# Designing a nanobody against Spx

The target is the regulatory protein Spx from Alphaproteobacteria.

Target sequence: MITVYGLKNCDTCRKAMKWLDEQGLRHQFIDVRKDGVEEADITRWIDAVGWETLLNKRGTTWRGLGDAVKESTNESTAAALMAAHPALIKRPVFEMNGRVVVGFRDEQRRLLEDG

Starting nanobody, numbered sequentially along its chain: QVQLQESGGGLVQAGGSLRLSCAASGRTDSIFLMGWFRQAPGTEREFVAAINWKSGSTYYADSVKGRFTISIDKAKNTVYLQMNSLKPEDTAVYYCAAFASTSEDGITPYWGQGTQVTVSS

Here is the predicted structure of the unmutated complex.
């Protein structure tokens, strides 16, 4: 069972869900805005992959932050910001058997197939 | 724009207490998170505490958990930091921060001018 965290209006999340269906991999979807994301979830993900891997730096959300915020960002700051503004969390996040996979590129697909 | 007015810093002996206040004014309707960062000489600015403006959920750096309490007064658009059991290591300039949504995924941080907290041994 793979749990997919993301947003239902996210193209990458929809592609991931379709791909998982095509692979016959059992999964469920959690919308981080509608269903919520708890501090414990974010902490678990940071512990598994690191805050730098989890932080979405590619969108306007990160680029709109000033230099002082970017320079002071660390594990604690990133966790607080992600909890308050889920757009700062990379999408999708996959969780299975205590493993966490972030993003949906070839590397992540191989990891998901190995199960 | 959002303007932040800080107060409450000063000199205190180790073990003492201070209460910082930060009042937000201007276009405050888009603020979703407020909190404090601090910076000691020769260090990077570090996170201290934050509070979610809508839910009231609080976040603390490990170094201040159990000693510092963040709270809000929504009617006054003011956030407070109660600092108890102060240590010399808490000596720093404390900056109020407000984080506002400016677009669907955009965030704009606003900062106060900072207030000095000095904890003597």
């Amino acid at each position: 069972m793979i749990t997919v965290y993301g947003l239902k209006n996210c193209d990458t999340c929809r592609k991931a869900m379709k791909w998982l269906d095509e692979q016959g991999l059992r999964h469920q979807f959690i919308d981080v805005r509608k269903d919520g994301v708890e501090e414990a979830d974010i902490t678990r993900w940071i512990d598994a992959v690191g805050w730098e891997t989890l932080l979405n730096k590619r969108g306007t959300t990160w680029r709109g932050l000033g230099d002082a915020v970017k320079e002071s960002t660390n594990e604690s700051t990133a966790a607080a910001l992600m909890a308050a503004h889920p757009a700062l969390i990379k999408r999708p996040v996959f969780e299975m058997n205590g493993r966490v996979v972030v993003g949906f590129r070839d590397e992540q697909r191989r990891l998901l197939e190995d199960g | 724009q959002v303007q932040l007015q800080e107060s409450g810093g000063g000199l205190v002996q180790a073990g003492g207490s201070l209460r910082l206040s930060c009042a937000a004014s201007g276009r405050t309707d888009s603020i979703f998170l407020m909190g404090w960062f601090r910076q000691a000489p020769g260090t990077e600015r570090e996170f201290v505490a934050a509070i979610n403006w809508k839910s009231g959920s609080t976040y603390y750096a490990d170094s201040v958990k159990g000693r510092f309490t963040i709270s809000i007064d929504k009617a006054k658009n003011t956030v407070y930091l109660q600092m108890n059991s102060l240590k010399p290591e808490d000596t720093a300039v404390y900056y109020c921060a407000a984080f506002a949504s400016t677009s669907e995924d955009g965030i704009t941080p606003y900062w106060g001018q900072g207030t000095q907290v000095t904890v003597s041994s």

All structures and binding changes described here are computational predictions, not experimental observations.

## The CDR3 loop and the CDR2 edge

Problem: What does G106R, in the nanobody's CDR3, do to predicted binding?

Solution: It is essentially unchanged, and the starting design is kept. Glycine only grazes target T61 and H85, and arginine does no more, although binder D105 gains a backbone hydrogen bond to target T60. The long, charged side chain apparently finds no partner.

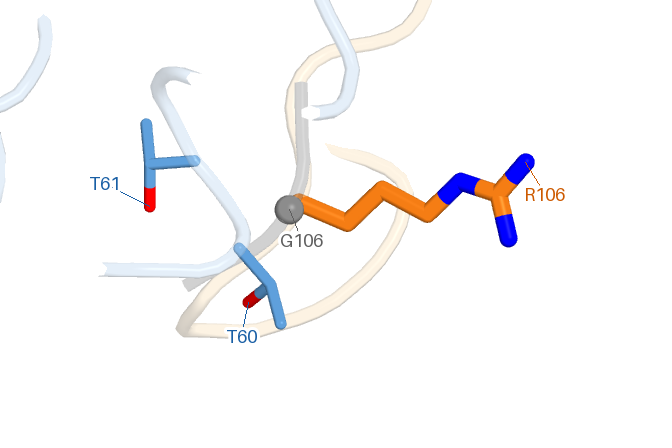
G106R near target T60 and T61, with the old residue in gray, the new one in orange and the target in blue. Throughout, dashed lines are the polar contacts of just the one model drawn; the text counts only contacts that most of the models share.

Problem: How does Y59F/S101M, with replacements in CDR2 and CDR3, compare with the start?

Solution: The modelled interaction gets weaker, so neither is kept. Binder Y59 rests against target E39 and A80, while S101 brushes target H85. The mutant cannot be placed reliably, leaving it unclear whether the missing hydroxyl or the bulkier methionine is responsible.

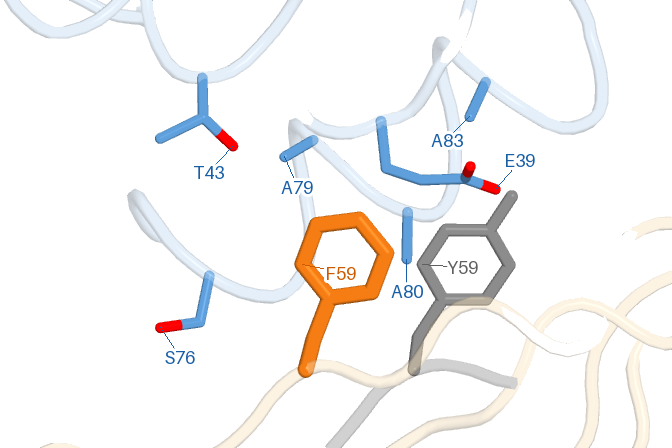
Y59F with target E39, T43, S76, A79, A80 and A83.

Problem: What happens with S101T alone?

Solution: Predicted binding stays about level, and serine remains. Threonine keeps a hydroxyl and adds a methyl group, but makes the same glancing contact with target H85. Binder L33 gains packing against target L81, without evident benefit.

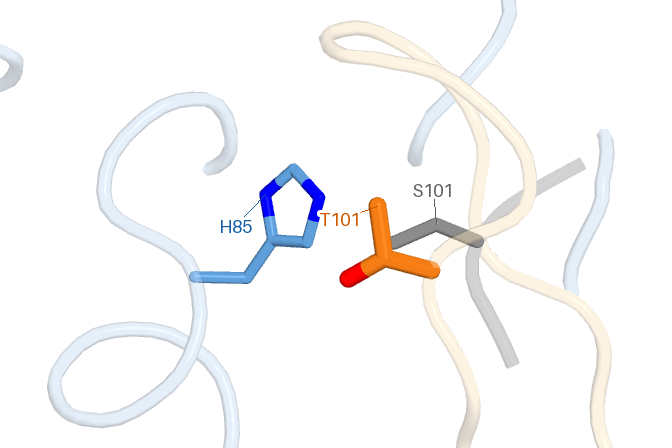
S101T beside target H85.

Problem: How does the CDR2 replacement Y59R fare?

Solution: Predicted binding is reduced, and tyrosine stays. Arginine might seem a natural partner for the acidic target E39, but the mutant has no dependable binding position. The flat ring lying against target E39 and A80 probably offers something that a flexible, charged chain cannot.

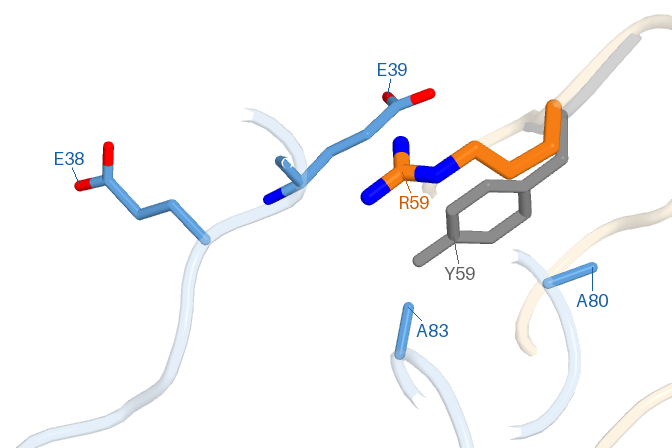
Y59R, overlaid on the earlier pose, with target E38, E39, A80 and A83.

## CDR1 and its neighbors along the target helices

Problem: What follows from L33I/D105E, in CDR1 and CDR3?

Solution: The modelled interface deteriorates, and the pair is dropped. In the starting design, binder L33 lightly touches target A80, L81 and A84. Binder D105 forms a salt bridge with target R33 and hydrogen bonds through its backbone to target T61. Both replacements preserve chemical character while changing shape, yet the mutant's placement is uncertain. Either could be the cause.

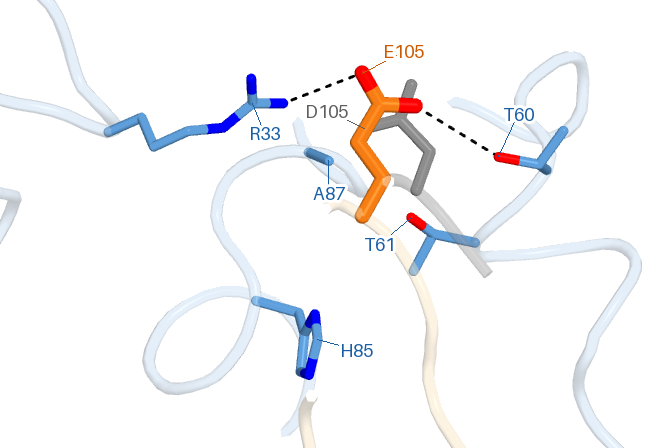
D105E with target R33, T60, T61, H85 and A87.

Problem: What does L33I do by itself?

Solution: It also reduces predicted binding, so leucine is retained. Again, no reliable arrangement emerges. Isoleucine branches closer to the backbone, which may fit poorly opposite target A80, L81 and A84. This replacement could account for the previous result, leaving the effect of D105E unknown.

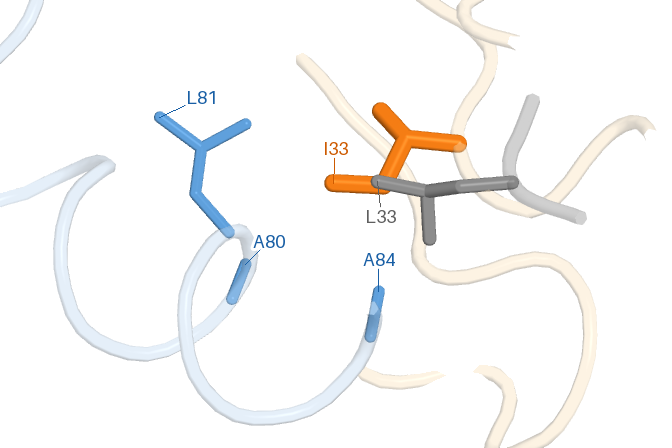
L33I opposite target A80, L81 and A84.

Problem: How does the design respond to F99W in CDR3?

Solution: The modelled interaction is about as strong as before, and phenylalanine stays. Binder F99 lies against target V69 and L81, whereas tryptophan keeps only V69. Elsewhere, binder F32 picks up target L81 and binder Y59 picks up target S76, while binder I107 loses target T61 and binder W111 loses target V69. The larger ring seems merely to redistribute the packing.

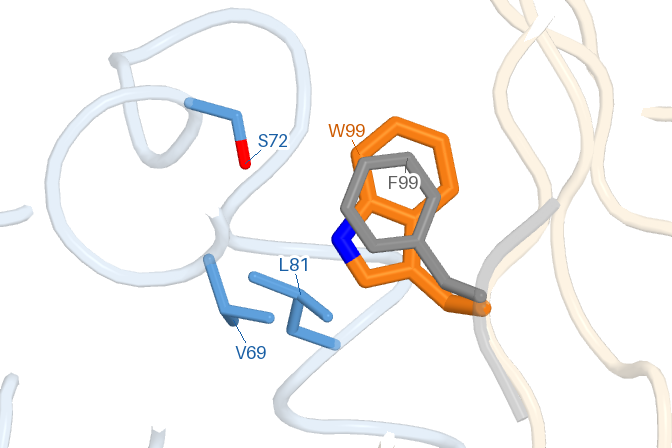
F99W with target V69, S72 and L81, the old binder overlaid on the new pose.

Problem: What is the effect of F32I in CDR1?

Solution: Predicted binding is improved, making this the best design so far. Isoleucine sits against target A84 and H85 just as phenylalanine does, and binder D105 gains a backbone hydrogen bond to target H85. A smaller hydrophobic side chain may cover the same patch while letting CDR3 settle more comfortably beside it.

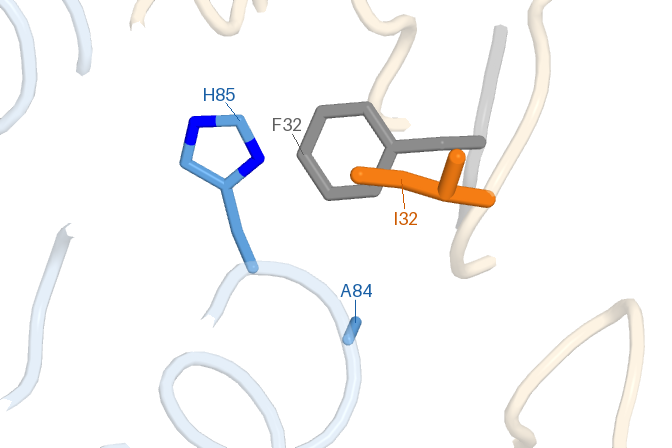
F32I against target A84 and H85.

Problem: With F32I carried forward, what does S55R/I107L, in CDR2 and CDR3, do?

Solution: The modelled interaction gets stronger, and both replacements are kept. Binder S55 has no lasting contact, but arginine reaches a salt bridge with target E39 and a hydrogen bond to the backbone of target V37. Binder L107 meets target T61, L65 and H85, as isoleucine does. Meanwhile, binder D105 trades its backbone hydrogen bond to target H85 for one to the backbone of target T61. The new polar contacts, a better leucine fit, or both could underlie the gain.

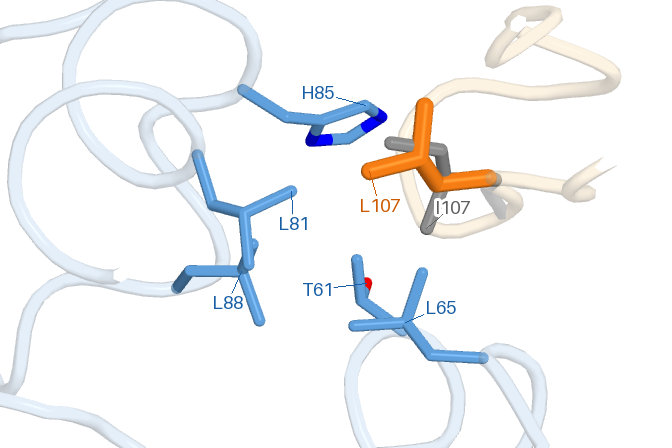
I107L among target T61, L65, L81, H85 and L88.

Problem: How does the CDR1 mutant I32L/L33Y compare with the best design so far?

Solution: The modelled interface deteriorates sharply, and the pair is discarded. Binder I32 covers target A84 and H85, and binder L33 now lies against target A80 and A84. The mutant has no trustworthy pose. Tyrosine may be too bulky against these helical alanines, but its effect cannot be separated from the reshaping at position 32.

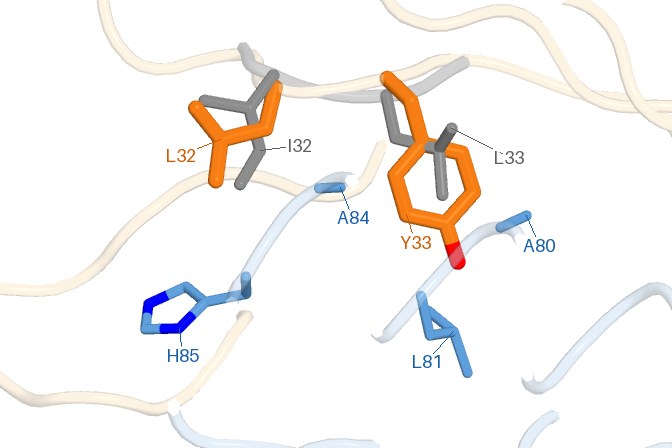
I32L/L33Y, overlaid on the earlier pose, with target A80, L81, A84 and H85.

## The middle of CDR3 and the surrounding contacts

Problem: What happens when E104W is made in CDR3?

Solution: The modelled interface improves, and W104 joins the best design so far. Glutamate concentrates on target R33, through a salt bridge, packing and a backbone hydrogen bond. Tryptophan still touches target R33 but also spreads over L7, V32, P86 and A87, while its backbone bonds to target H85. Binder R55 adds packing against target E39. Covering this largely nonpolar patch appears to outweigh losing the salt bridge, along with backbone bonds from binder D105 to target T61 and binder G106 to target H85.

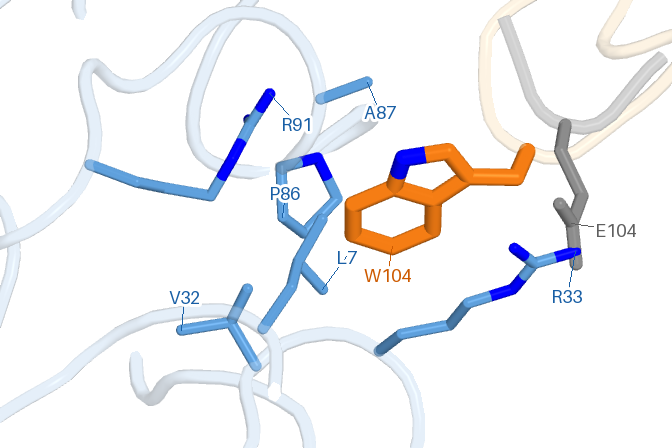
E104W with target L7, V32, R33, P86, A87 and R91.

Problem: From this design, where does W104E/L107H lead?

Solution: Predicted binding is greatly reduced, so W104 and L107 stay. Glutamate gives up the tryptophan's patch, histidine gives up the leucine's hold on target L65 and H85, and neither finds a stable partner. Binder F37 moves from target S72 to V69, binder R45 meets target A68, and binder F47 leaves target S76, suggesting that the whole nanobody shifts. Undoing E104W probably explains part of the loss, and the more polar histidine may add to it.

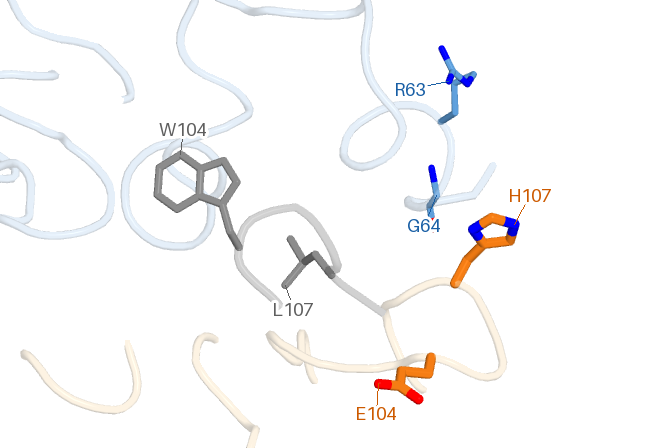
W104E/L107H with target R63 and G64, the old binder overlaid on the new pose.

Problem: What does L33F/Y59R, in CDR1 and CDR2, do?

Solution: The modelled interaction becomes much weaker, and neither is adopted. Binder L33 nestles against target A80 and L81, while binder Y59 hydrogen bonds to target E39 and rests on A79 and A80. The mutant cannot be positioned with confidence. Y59R is already unfavorable alone in the starting design, so the share due to phenylalanine is uncertain.

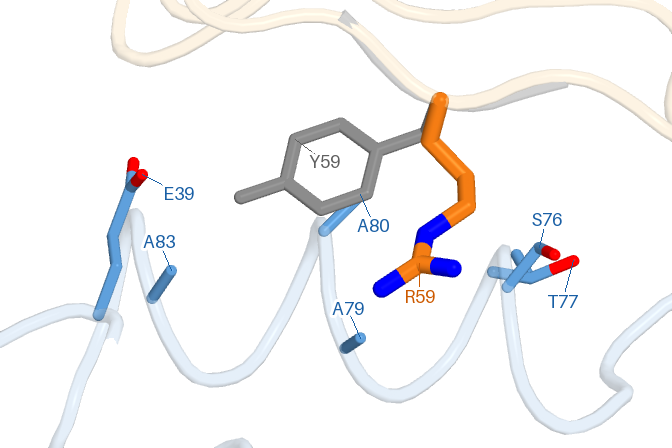
Y59R, overlaid on the earlier pose, with target E39, S76, T77, A79, A80 and A83.

Problem: How does the CDR3 replacement D105Q fare?

Solution: Predicted binding falls steeply, and aspartate is kept. At this stage binder D105 bonds to target T61 through its backbone, which glutamine could also do, yet the mutant has no settled placement. The contacts do not explain this. Aspartate's short side chain or negative charge may help maintain the loop's shape.

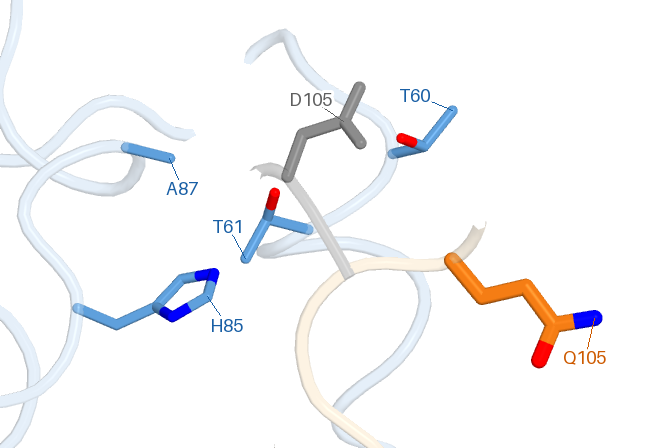
D105Q, overlaid on the earlier pose, with target T60, T61, H85 and A87.

## Loop contacts around target L65, H85 and E39

Problem: What comes of P109F, toward the end of CDR3?

Solution: The modelled interaction weakens, so proline remains. Proline touches target L65, and phenylalanine reaches both L65 and G66. The wider contact does not account for the decline, but proline restricts the backbone, and that stiffness may help hold CDR3 in place.

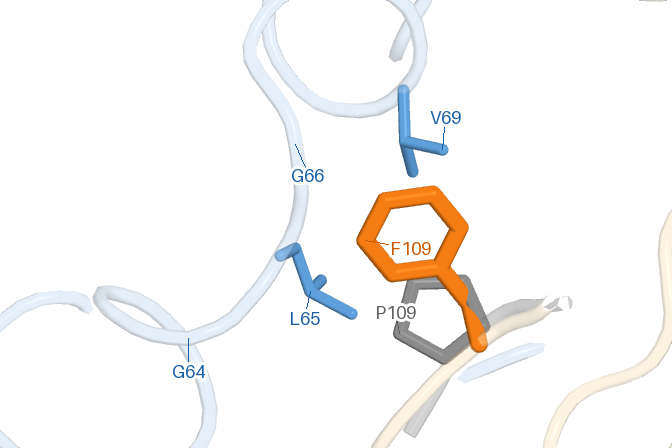
P109F near target G64, L65, G66 and V69.

Problem: What does I32F, in CDR1, do in the present design?

Solution: The modelled interface deteriorates severely, and isoleucine stays. Its fit against target A84 and H85 gives way to a complex with no reliable arrangement. This agrees with the earlier F32I result and suggests that a ring crowds this site, perhaps more so now that binder W104 also engages target H85.

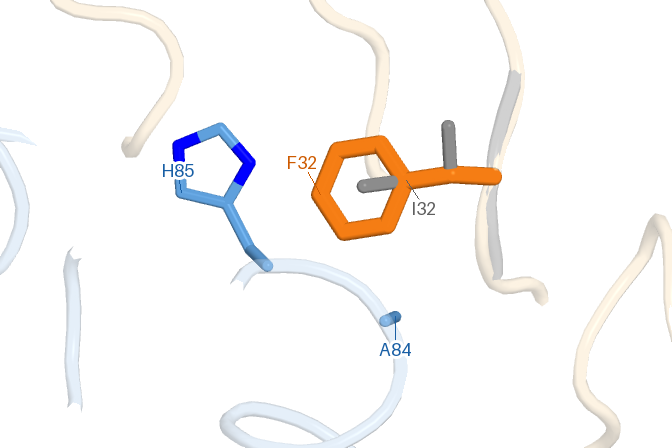
I32F, overlaid on the earlier pose, with target A84 and H85.

Problem: How does R55L, in CDR2, affect predicted binding?

Solution: It is about unchanged, and the best design so far keeps arginine. Leucine still leans on target E39, but loses the salt bridge and the hydrogen bond to target V37. Those polar contacts may contribute little overall, as often happens when water competes for them, or leucine's packing may compensate.

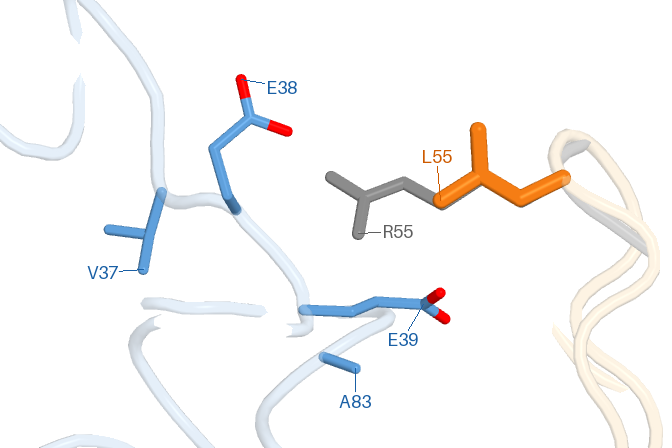
R55L with target V37, E38, E39 and A83.

Problem: What is the result of R55K/L107V, in CDR2 and CDR3?

Solution: The modelled interaction gets far weaker, and both are rejected. Lysine forms a salt bridge with target E38 in place of arginine's contacts with V37 and E39. Valine keeps target L65 and H85 and adds T61, while binder L33 loses target L81. These modest changes do not readily explain so large a drop. Since position 55 tolerates leucine, the shorter valine is a plausible suspect, but neither replacement is tested alone.

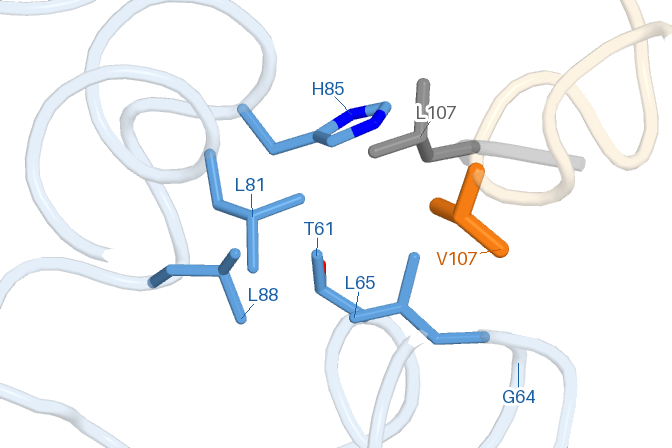
L107V among target T61, G64, L65, L81, H85 and L88.

## The whole interface

The best design overall is F32I/S55R/E104W/I107L. Its predicted binding is greatly improved over the start, and its interface is modelled with confidence.

Final sequence: QVQLQESGGGLVQAGGSLRLSCAASGRTDSIILMGWFRQAPGTEREFVAAINWKRGSTYYADSVKGRFTISIDKAKNTVYLQMNSLKPEDTAVYYCAAFASTSWDGLTPYWGQGTQVTVSS

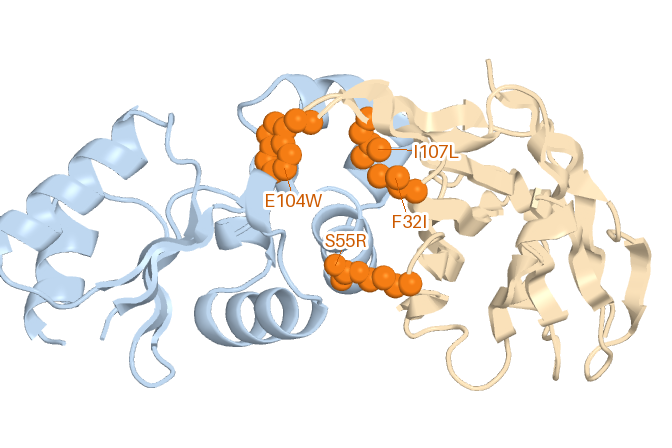
The final complex, with the target in pale blue, the binder in pale orange and the side chains that differ from the start as orange spheres.

Against Spx, the predictions favor well-fitted hydrophobic side chains around target H85. The clearest individual gains come from a compact isoleucine at binder position 32, against target A84 and H85, and a broad tryptophan at 104, over target L7, V32, R33, P86 and A87. Binder L33, F99 and L107 extend the packing across target L65, V69, A80 and L81, flanked by the framework aromatics F37, F47 and W111.

Near target E39, the predictions favor keeping tyrosine at binder position 59, where it supplies both a ring and a hydrogen bond. Position 55 accepts either arginine or leucine. Binder D105 and P109 are also best retained, possibly because they shape CDR3.

The single replacements to avoid in the modelled binder are phenylalanine at 32 or 109, isoleucine at 33, arginine at 59 and glutamine at 105. Aromatics at 33 and histidine or valine at 107 also look risky, although they appear only alongside other replacements. Overall, the predictions appear to reward precise side-chain shape more consistently than added charge.